# A Minibinder on a YdhG-like Surface

The binder covered a mixed surface of strands, loops and helices on a YdhG-like domain-containing protein from Arachidicoccus ginsenosidivorans, where aromatic and aliphatic side chains lay among charged ones. All structures and outcomes described here were computed, not measured.

Target sequence: MNPSIAFYFEKQSPWQKHVNLLRKIVLSTGLEETLKWGHPCYTEKGRNIVLIHDFKNYCALLFFKGALLEDKEGLLIRQSDQVQAARQMRFTELKTIKNNQAAIKAFIYEAIAVEQSGLTVPKKKTEEYPVPEVLKAVFKKEPKLHQAFKALTPGRQRGYLLYFAAPKQEKTIISRIEKYKPHILAGKGLNDL

Starting binder, 83 residues: DDDDDDDDEKEEKELKNHVEFMFMLAVEDFGFDSEDSEVEYDGNYVKLTVNGKVLIELKFSFDDDDFDDSLEKLIDKFYSAFE

Predicted structure:
């Protein structure tokens, strides 16, 4: 049941024929079609493999773990230098899609094998996140708070760091830190009651 | 089918979908669960919310002449906000 999916392929777009051909190629590999983030997303046993999306000047297949795929011909593109895992195969000409069906399928089969093997792409570590100078000063004065913060899971630590670093005004940063000291001391994340 | 209001709503929804997806790529790379995160874009600001709390708010506007480049710049801004 995918009424939202049907609409994506029926919409008027310069890429309508392109995304419909990509759909046929992807479905031929046996992946399950679903809608995620407003885009056609193709999964294997619930794991995201590839997504179709289109832009003003091109359409693309995005491989969620494209960094792990063998790409001797340089067909997979980072959307920016910062993107770690995902890669795009980009198209402007319909005949390029037709001529590259075998390469598309090969990438998809390899992406399925990557997911089945449990391979992962390295993620940025918590210690690479900036710590606001105000928070550094608070931690220096309050070692118990610092210890409690370090005992949080990496995700909870990152959440707090982003939240405390977001304001431009030091007064607001201090206010946020003071508000959440009891949560941190209790081992709680930003959103825990 | 050529209603101006309908075209604006479809374009705005499509833009929001792209922004949300691009931000979710950064969320995943930094080890957050994208299924527990929400991204909102109102045309001026992109907000990341995790479990009901806004963690990041970024000012961002698209350049109509360079939409695809604007999306790539947005990705860079998302990653910078996590650093």
């Amino acid at each position: 049941m995918n009424p939202s999916i049907a609409f994506y392929f029926e919409k008027q777009s310069p890429w309508q024929k392109h995304v419909n051909l990509l759909r046929k190629i992807v479905l031929s590999t046996g992946l399950e079609e679903t809608l995620k983030w407003g885009h056609p997303c193709y999964t294997e046993k619930g794991r995201n493999i590839v997504l179709i999306h289109d832009f003003k000047n091109y359409c693309a297949l995005l491989f969620f773990k494209g960094a792990l795929l063998e790409d001797k011909e340089g067909l997979l593109i980072r959307q920016s230098d910062q993107v770690q895992a995902a890669r795009q195969m980009r198209f402007t000409e319909l005949k390029t899609i037709k001529n590259n069906q075998a390469a598309i399928k090969a990438f998809i089969y390899e992406a399925i094998a990557v997911e089945q093997s449990g391979l992962t792409v390295p993620k940025k570590k918590t210690e690479e996140y900036p710590v606001p100078e105000v928070l550094k000063a608070v931690f220096k004065k309050e070692p118990k708070l610092h210890q409690a913060f370090k005992a949080l899971t990496p995700g909870r630590q990152r959440g707090y760091l982003l939240y405390f670093a977001a304001p431009k005004q030091e007064k607001t940063i201090i206010s946020r830190i003071e508000k959440y000291k009891p949560h941190i001391l209790a081992g709680k994340g930003l959103n825990d009651l | 089918d050529d209603d101006d209001d309908d075209d604006d709503e479809k374009e705005e929804k499509e833009l929001k979908n792209h922004v949300e997806f691009m931000f979710m790529l950064a969320v995943e790379d930094f080890g957050f669960d994208s299924e527990d995160s929400e991204v909102e874009y109102d045309g001026n600001y992109v907000k990341l919310t995790v479990n009901g709390k806004v963690l990041i708010e970024l000012k961002f506007s698209f350049d109509d002449d360079d939409f695809d480049d604007s999306l790539e710049k947005l990705i860079d801004k998302f990653y910078s906000a996590f650093e």

Each variant was made from, and compared with, the working design, the best one up to that point. Edited residues belong to the binder, and their contact partners to the target.

## The second helix and its surroundings

The first variant combined V54A and Y79M. Val54, on a strand, had grazed the target's Tyr163, while Tyr79, in the second helix, had rested against Gln82 and Val83. The pair rendered the binder far less sticky in the prediction. No reliable pose emerged, so the damage could not be traced to either edit.

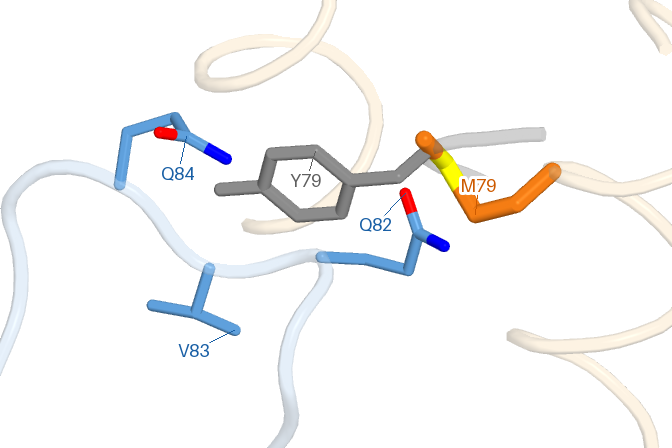
Y79M near target Gln82, Val83 and Gln84, with the old side chain gray, the new one orange and target residues blue. These views use one predicted model apiece and draw its polar contacts as dashes; the description keeps to bonds found in a majority of the models.

F67N replaced a ring in the same helix that lay against Lys56. It appeared to compromise predicted binding. Asparagine made no lasting contact, probably lacking the broad nonpolar face needed to cover a lysine's hydrocarbon stem.

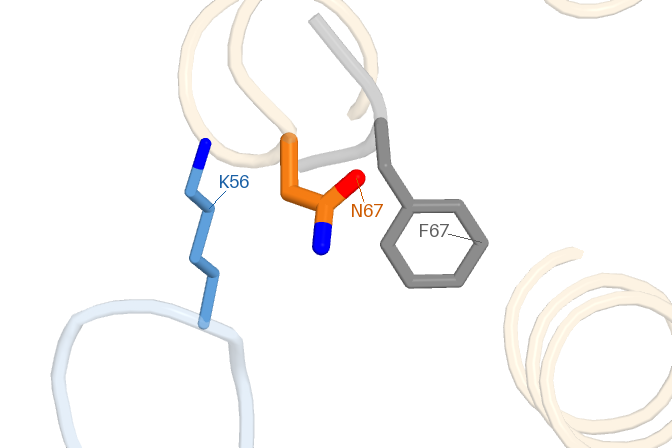
F67N beside target Lys56.

## Around the target's Trp37

S34E lengthened a loop residue that had only brushed Trp37. Modelled affinity moved upward, and the edit was kept. Glu34 packed against the tryptophan, suggesting that the extra reach was useful.

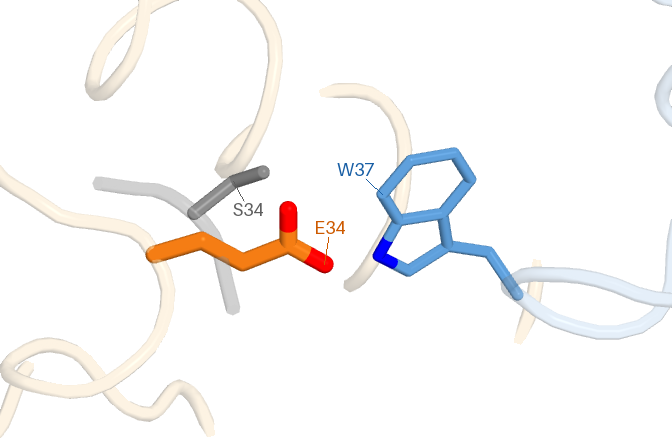
S34E beside target Trp37.

F21L and F30Y came together in the first helix. Phe21 had touched Trp37, His39, Leu51, His53, Leu62 and Phe64; Phe30 had touched Lys124 and Tyr129, with a backbone hydrogen bond to Arg158. The binder was predicted to be stickier, and both edits were carried forward. Leu21 kept all its partners but Phe64, which the binder's Leu25 picked up, while Tyr30 gave up only Tyr129. A smaller residue at 21 may have let the helix settle, though neither edit was tested alone.

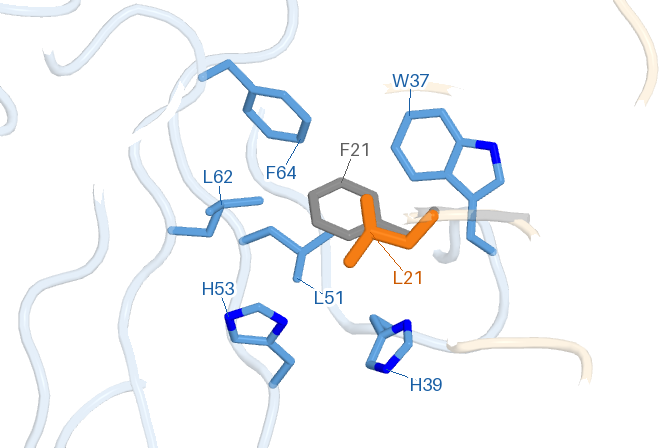
F21L among target Trp37, His39, Leu51, His53, Leu62 and Phe64.

N17V changed a first-helix residue lying against Trp37 and Gly38. It appeared to compromise computed binding severely. Valine kept Gly38 but traded Trp37 for His39. Its branched, nonpolar shape may have fitted poorly beside the target's exposed loop backbone.

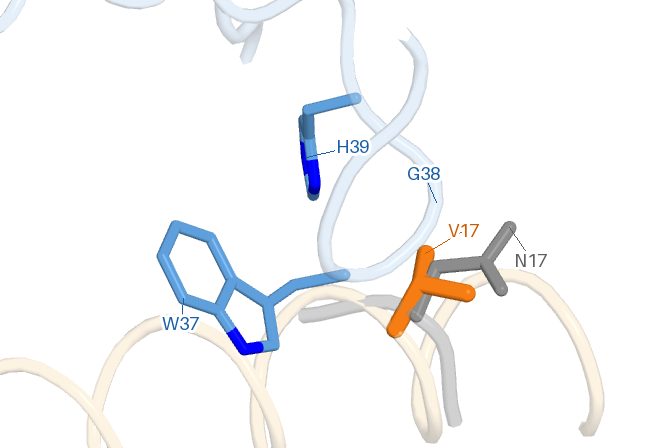
N17V near target Trp37, Gly38 and His39.

## The central patch and its charged border

E28M was paired with K53E. Glu28 had offered a backbone hydrogen bond to Lys123, and Lys53, on a strand, had leaned on Tyr163. Predicted affinity rose, and both edits joined the working design. Met28 kept the hydrogen bond and reached Phe64; Glu53 stayed on Tyr163 and formed a salt bridge with Arg176. Added nonpolar contact and better charge pairing could each have outweighed the contacts lost elsewhere.

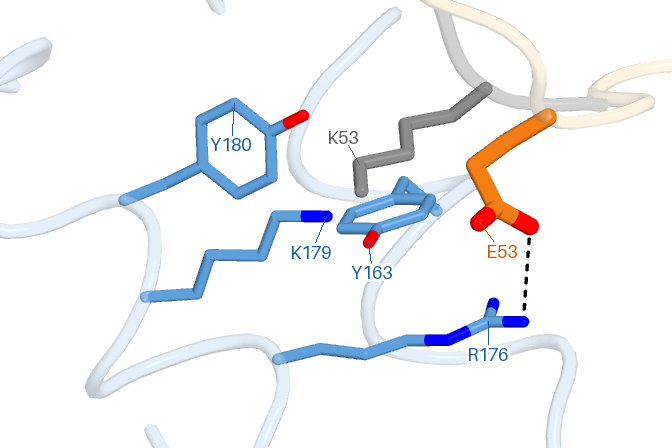
K53E among target Tyr163, Arg176, Lys179 and Tyr180.

The next variant carried L21Y and E35V. Leu21 had nestled among Trp37, His39, Leu51 and His53, whereas Glu35 had no regular partner. The modelled binder became less sticky. Its pose shifted: Tyr21 gained Leu62 but left Trp37 and His39, Val35 skimmed Asn191, and the binder's Glu34 lost a salt bridge to Lys36. Tyrosine may have been too bulky, although the second edit clouded that reading.

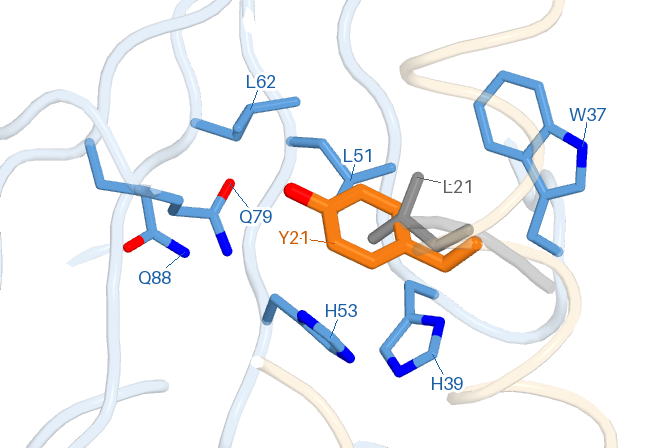
L21Y among target Trp37, His39, Leu51, His53 and Leu62.

D36T and S37H altered adjacent loop residues. The binder's Asp36 had sat near the like-charged Asp192, and its Ser37 had no steady contact. The pair was predicted to weaken binding. Neither new residue engaged the target, and packing on Phe55, Phe64 and Leu190 was lost elsewhere. Any relief from repulsion was apparently insufficient, perhaps because the loop's shape also changed.

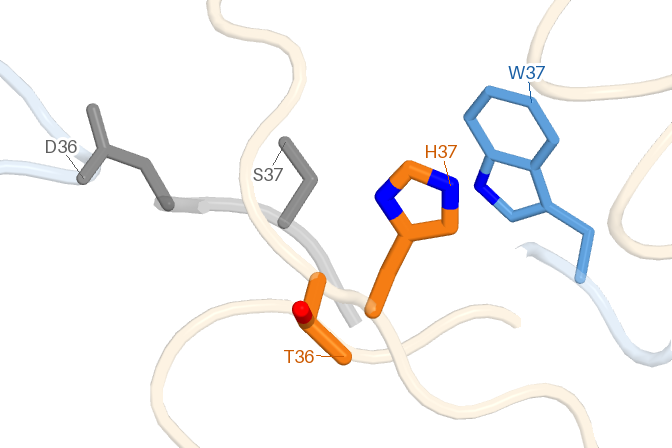
D36T and S37H near target Trp37, with the old binder laid onto the new pose.

L25F was combined with E35N. Leu25 had touched Leu62, Phe64 and Ala86, while Glu35 remained unpartnered. Computed affinity moved downward. Phe25 retained only Leu62, and Asn35 found no partner. The rigid ring probably fitted less well than leucine, though a cost from changing position 35 could not be excluded.

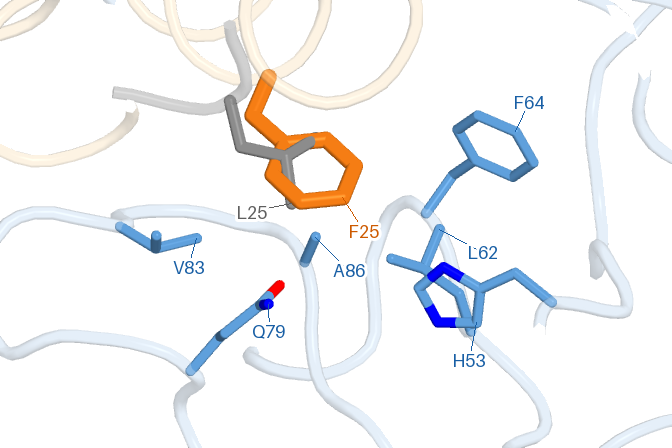
L25F near target Leu62, Phe64 and Ala86.

## Along the two helices

S80D added a charge at a second-helix position without a stable contact. It left the binder about as sticky in the prediction and was not kept. Aspartate merely grazed Gln82, consistent with a peripheral site.

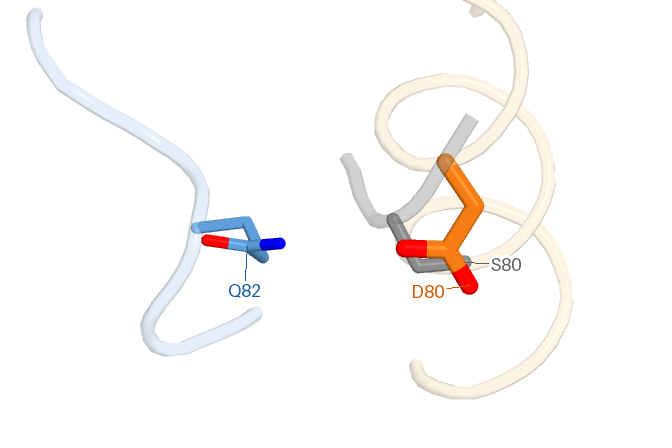
S80D beside target Gln82.

E72I replaced a glutamate that rested on the target's Ser80. It appeared neutral for predicted binding and was set aside. The pose shifted, and isoleucine lightly touched Tyr58, Gln79, Ser80 and Arg90, with gains and losses elsewhere that may have cancelled.

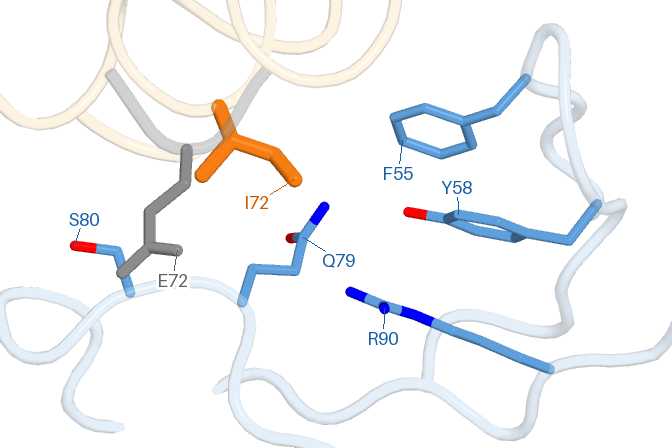
E72I near target Tyr58, Gln79, Ser80 and Arg90, with the old binder laid onto the new pose.

E14I removed a first-helix charge that only just reached Lys11. Modelled affinity hardly moved, and the working design stood. Isoleucine made no steady contact, suggesting that the link to Lys11 had contributed little.

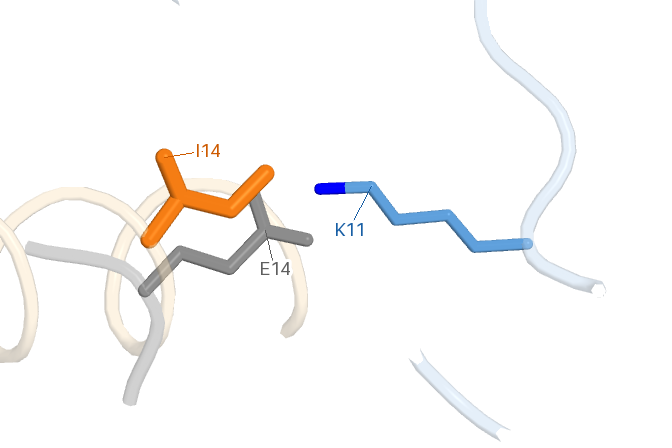
E14I near target Lys11.

E14D then accompanied M24L, which replaced a methionine lying against Trp37. Together they rendered the binder far less sticky in the model. Asp14 had no partner and Leu24 still touched Trp37, but the binder's Leu21 lost His39 and its Phe67 lost Phe55. Since position 14 had tolerated isoleucine, suspicion fell on the loss of methionine's flexible reach, without proof.

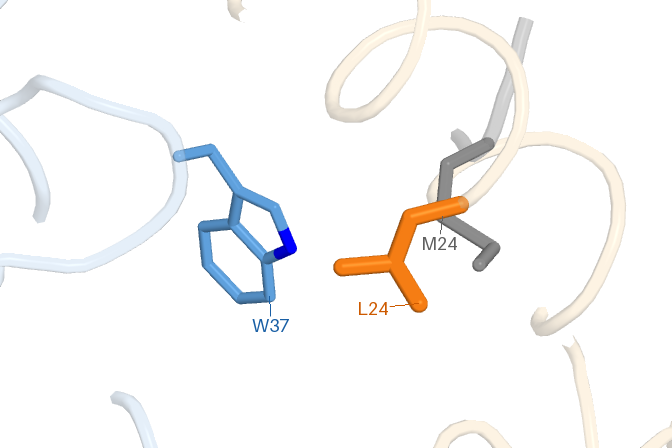
M24L beside target Trp37.

L71E put a charge where leucine had packed on Phe55. It appeared neutral for computed binding and was not adopted. Glu71 kept Phe55, hydrogen-bonded to Tyr58, Gln79 and Gln88, and formed a salt bridge with Arg90. The cost of burying a charge, together with the binder's Leu25 leaving Phe64 and Ala86, may have offset these bonds.

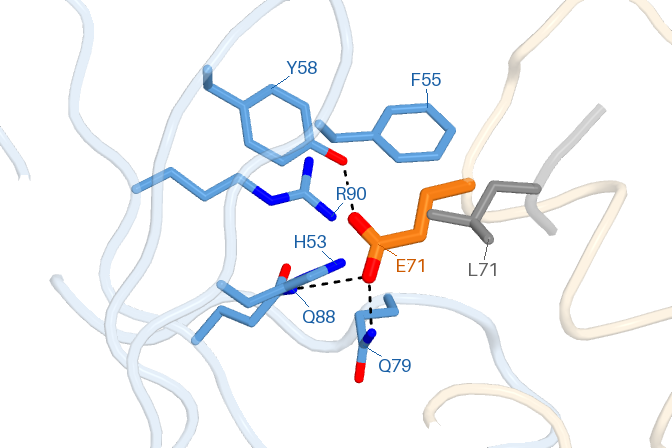
L71E among target Phe55, Tyr58, Gln79, Gln88 and Arg90.

M24E changed only the methionine on Trp37. Predicted affinity fell sharply. Glu24 still touched the ring, but the pose shifted and the binder's Glu34 lost both Trp37 and Lys36. As with leucine, contact alone seemed insufficient; methionine's long, unbranched, uncharged side chain probably suited the tryptophan better.

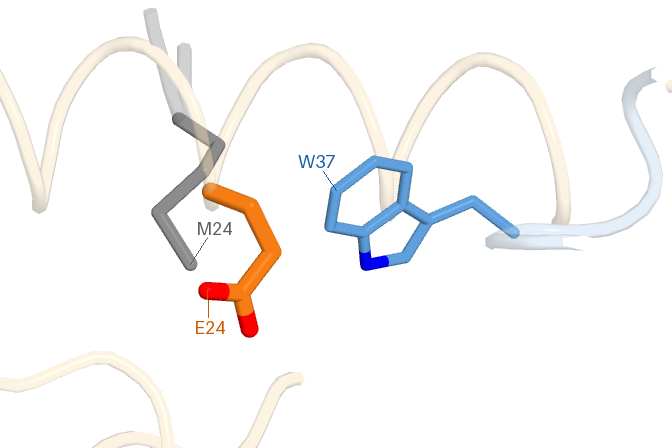
M24E beside target Trp37.

Y79L removed the ring that by now touched Gln82, Val83 and Lys124. The binder was predicted to be less sticky. Leucine only brushed Gln82, the pose moved, and the binder's Asn17 and His18 lost contacts in the other helix. Tyrosine probably helped fix the binder's orientation, an inference consistent with the earlier Y79M variant.

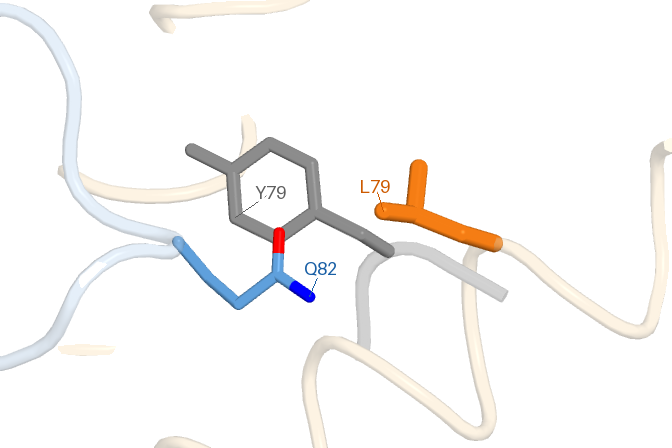
Y79L near target Gln82, with the old binder laid onto the new pose.

N17D charged the residue beside Trp37 and Gly38. It appeared neutral for predicted binding and was not retained. Aspartate preserved both contacts, which, set against valine, suggested that asparagine's shape and polarity mattered more than its neutrality.

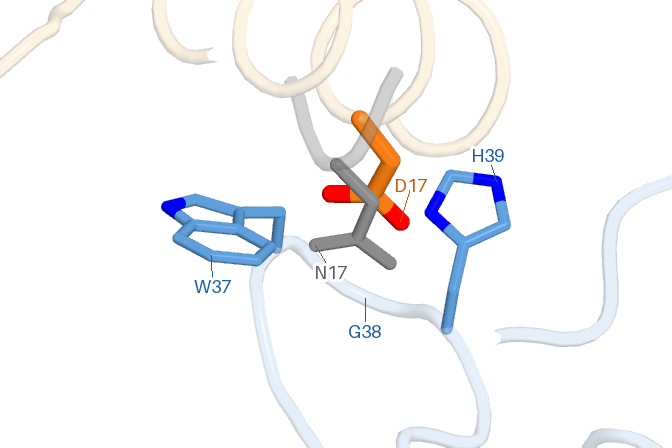
N17D near target Trp37, Gly38 and His39.

## What the surface asks of a binder

The best design carried F21L, E28M, F30Y, S34E and K53E. It was predicted to bind far better than the starting design, with a confidently modelled interface.

Final binder: DDDDDDDDEKEEKELKNHVELMFMLAVMDYGFDEEDSEVEYDGNYVKLTVNGEVLIELKFSFDDDDFDDSLEKLIDKFYSAFE

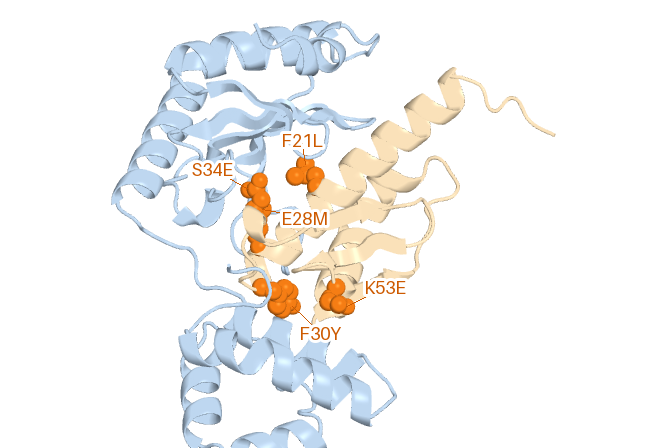
The final complex, with the target pale blue, the binder pale orange and the changed side chains as orange spheres.

The predictions favored a first helix with aliphatic side chains on the target's central patch: Leu21 among Trp37, His39, Leu51 and His53, Met24 on Trp37, Leu25 on Leu62, Phe64 and Ala86, and Met28 on Phe64. Binder position 17 suited a small polar residue, asparagine or aspartate. In the second helix, they favored rings, with Phe67 by the target's Phe55 and Tyr79 against Gln82, Val83 and Lys124. At the border, they favored the binder's Glu34 reaching Trp37 and Lys36, and its Glu53 facing Arg176, though support for positions 21, 25, 28 and 53 came only from paired edits.

Binder positions 14, 71, 72 and 80 each tolerated a substitution without predicted gain. The predictions argued against valine at 17, replacing Met24 and removing the rings at 67 or 79, and more tentatively against tyrosine at 21, phenylalanine at 25 and altering the loop at 36 and 37.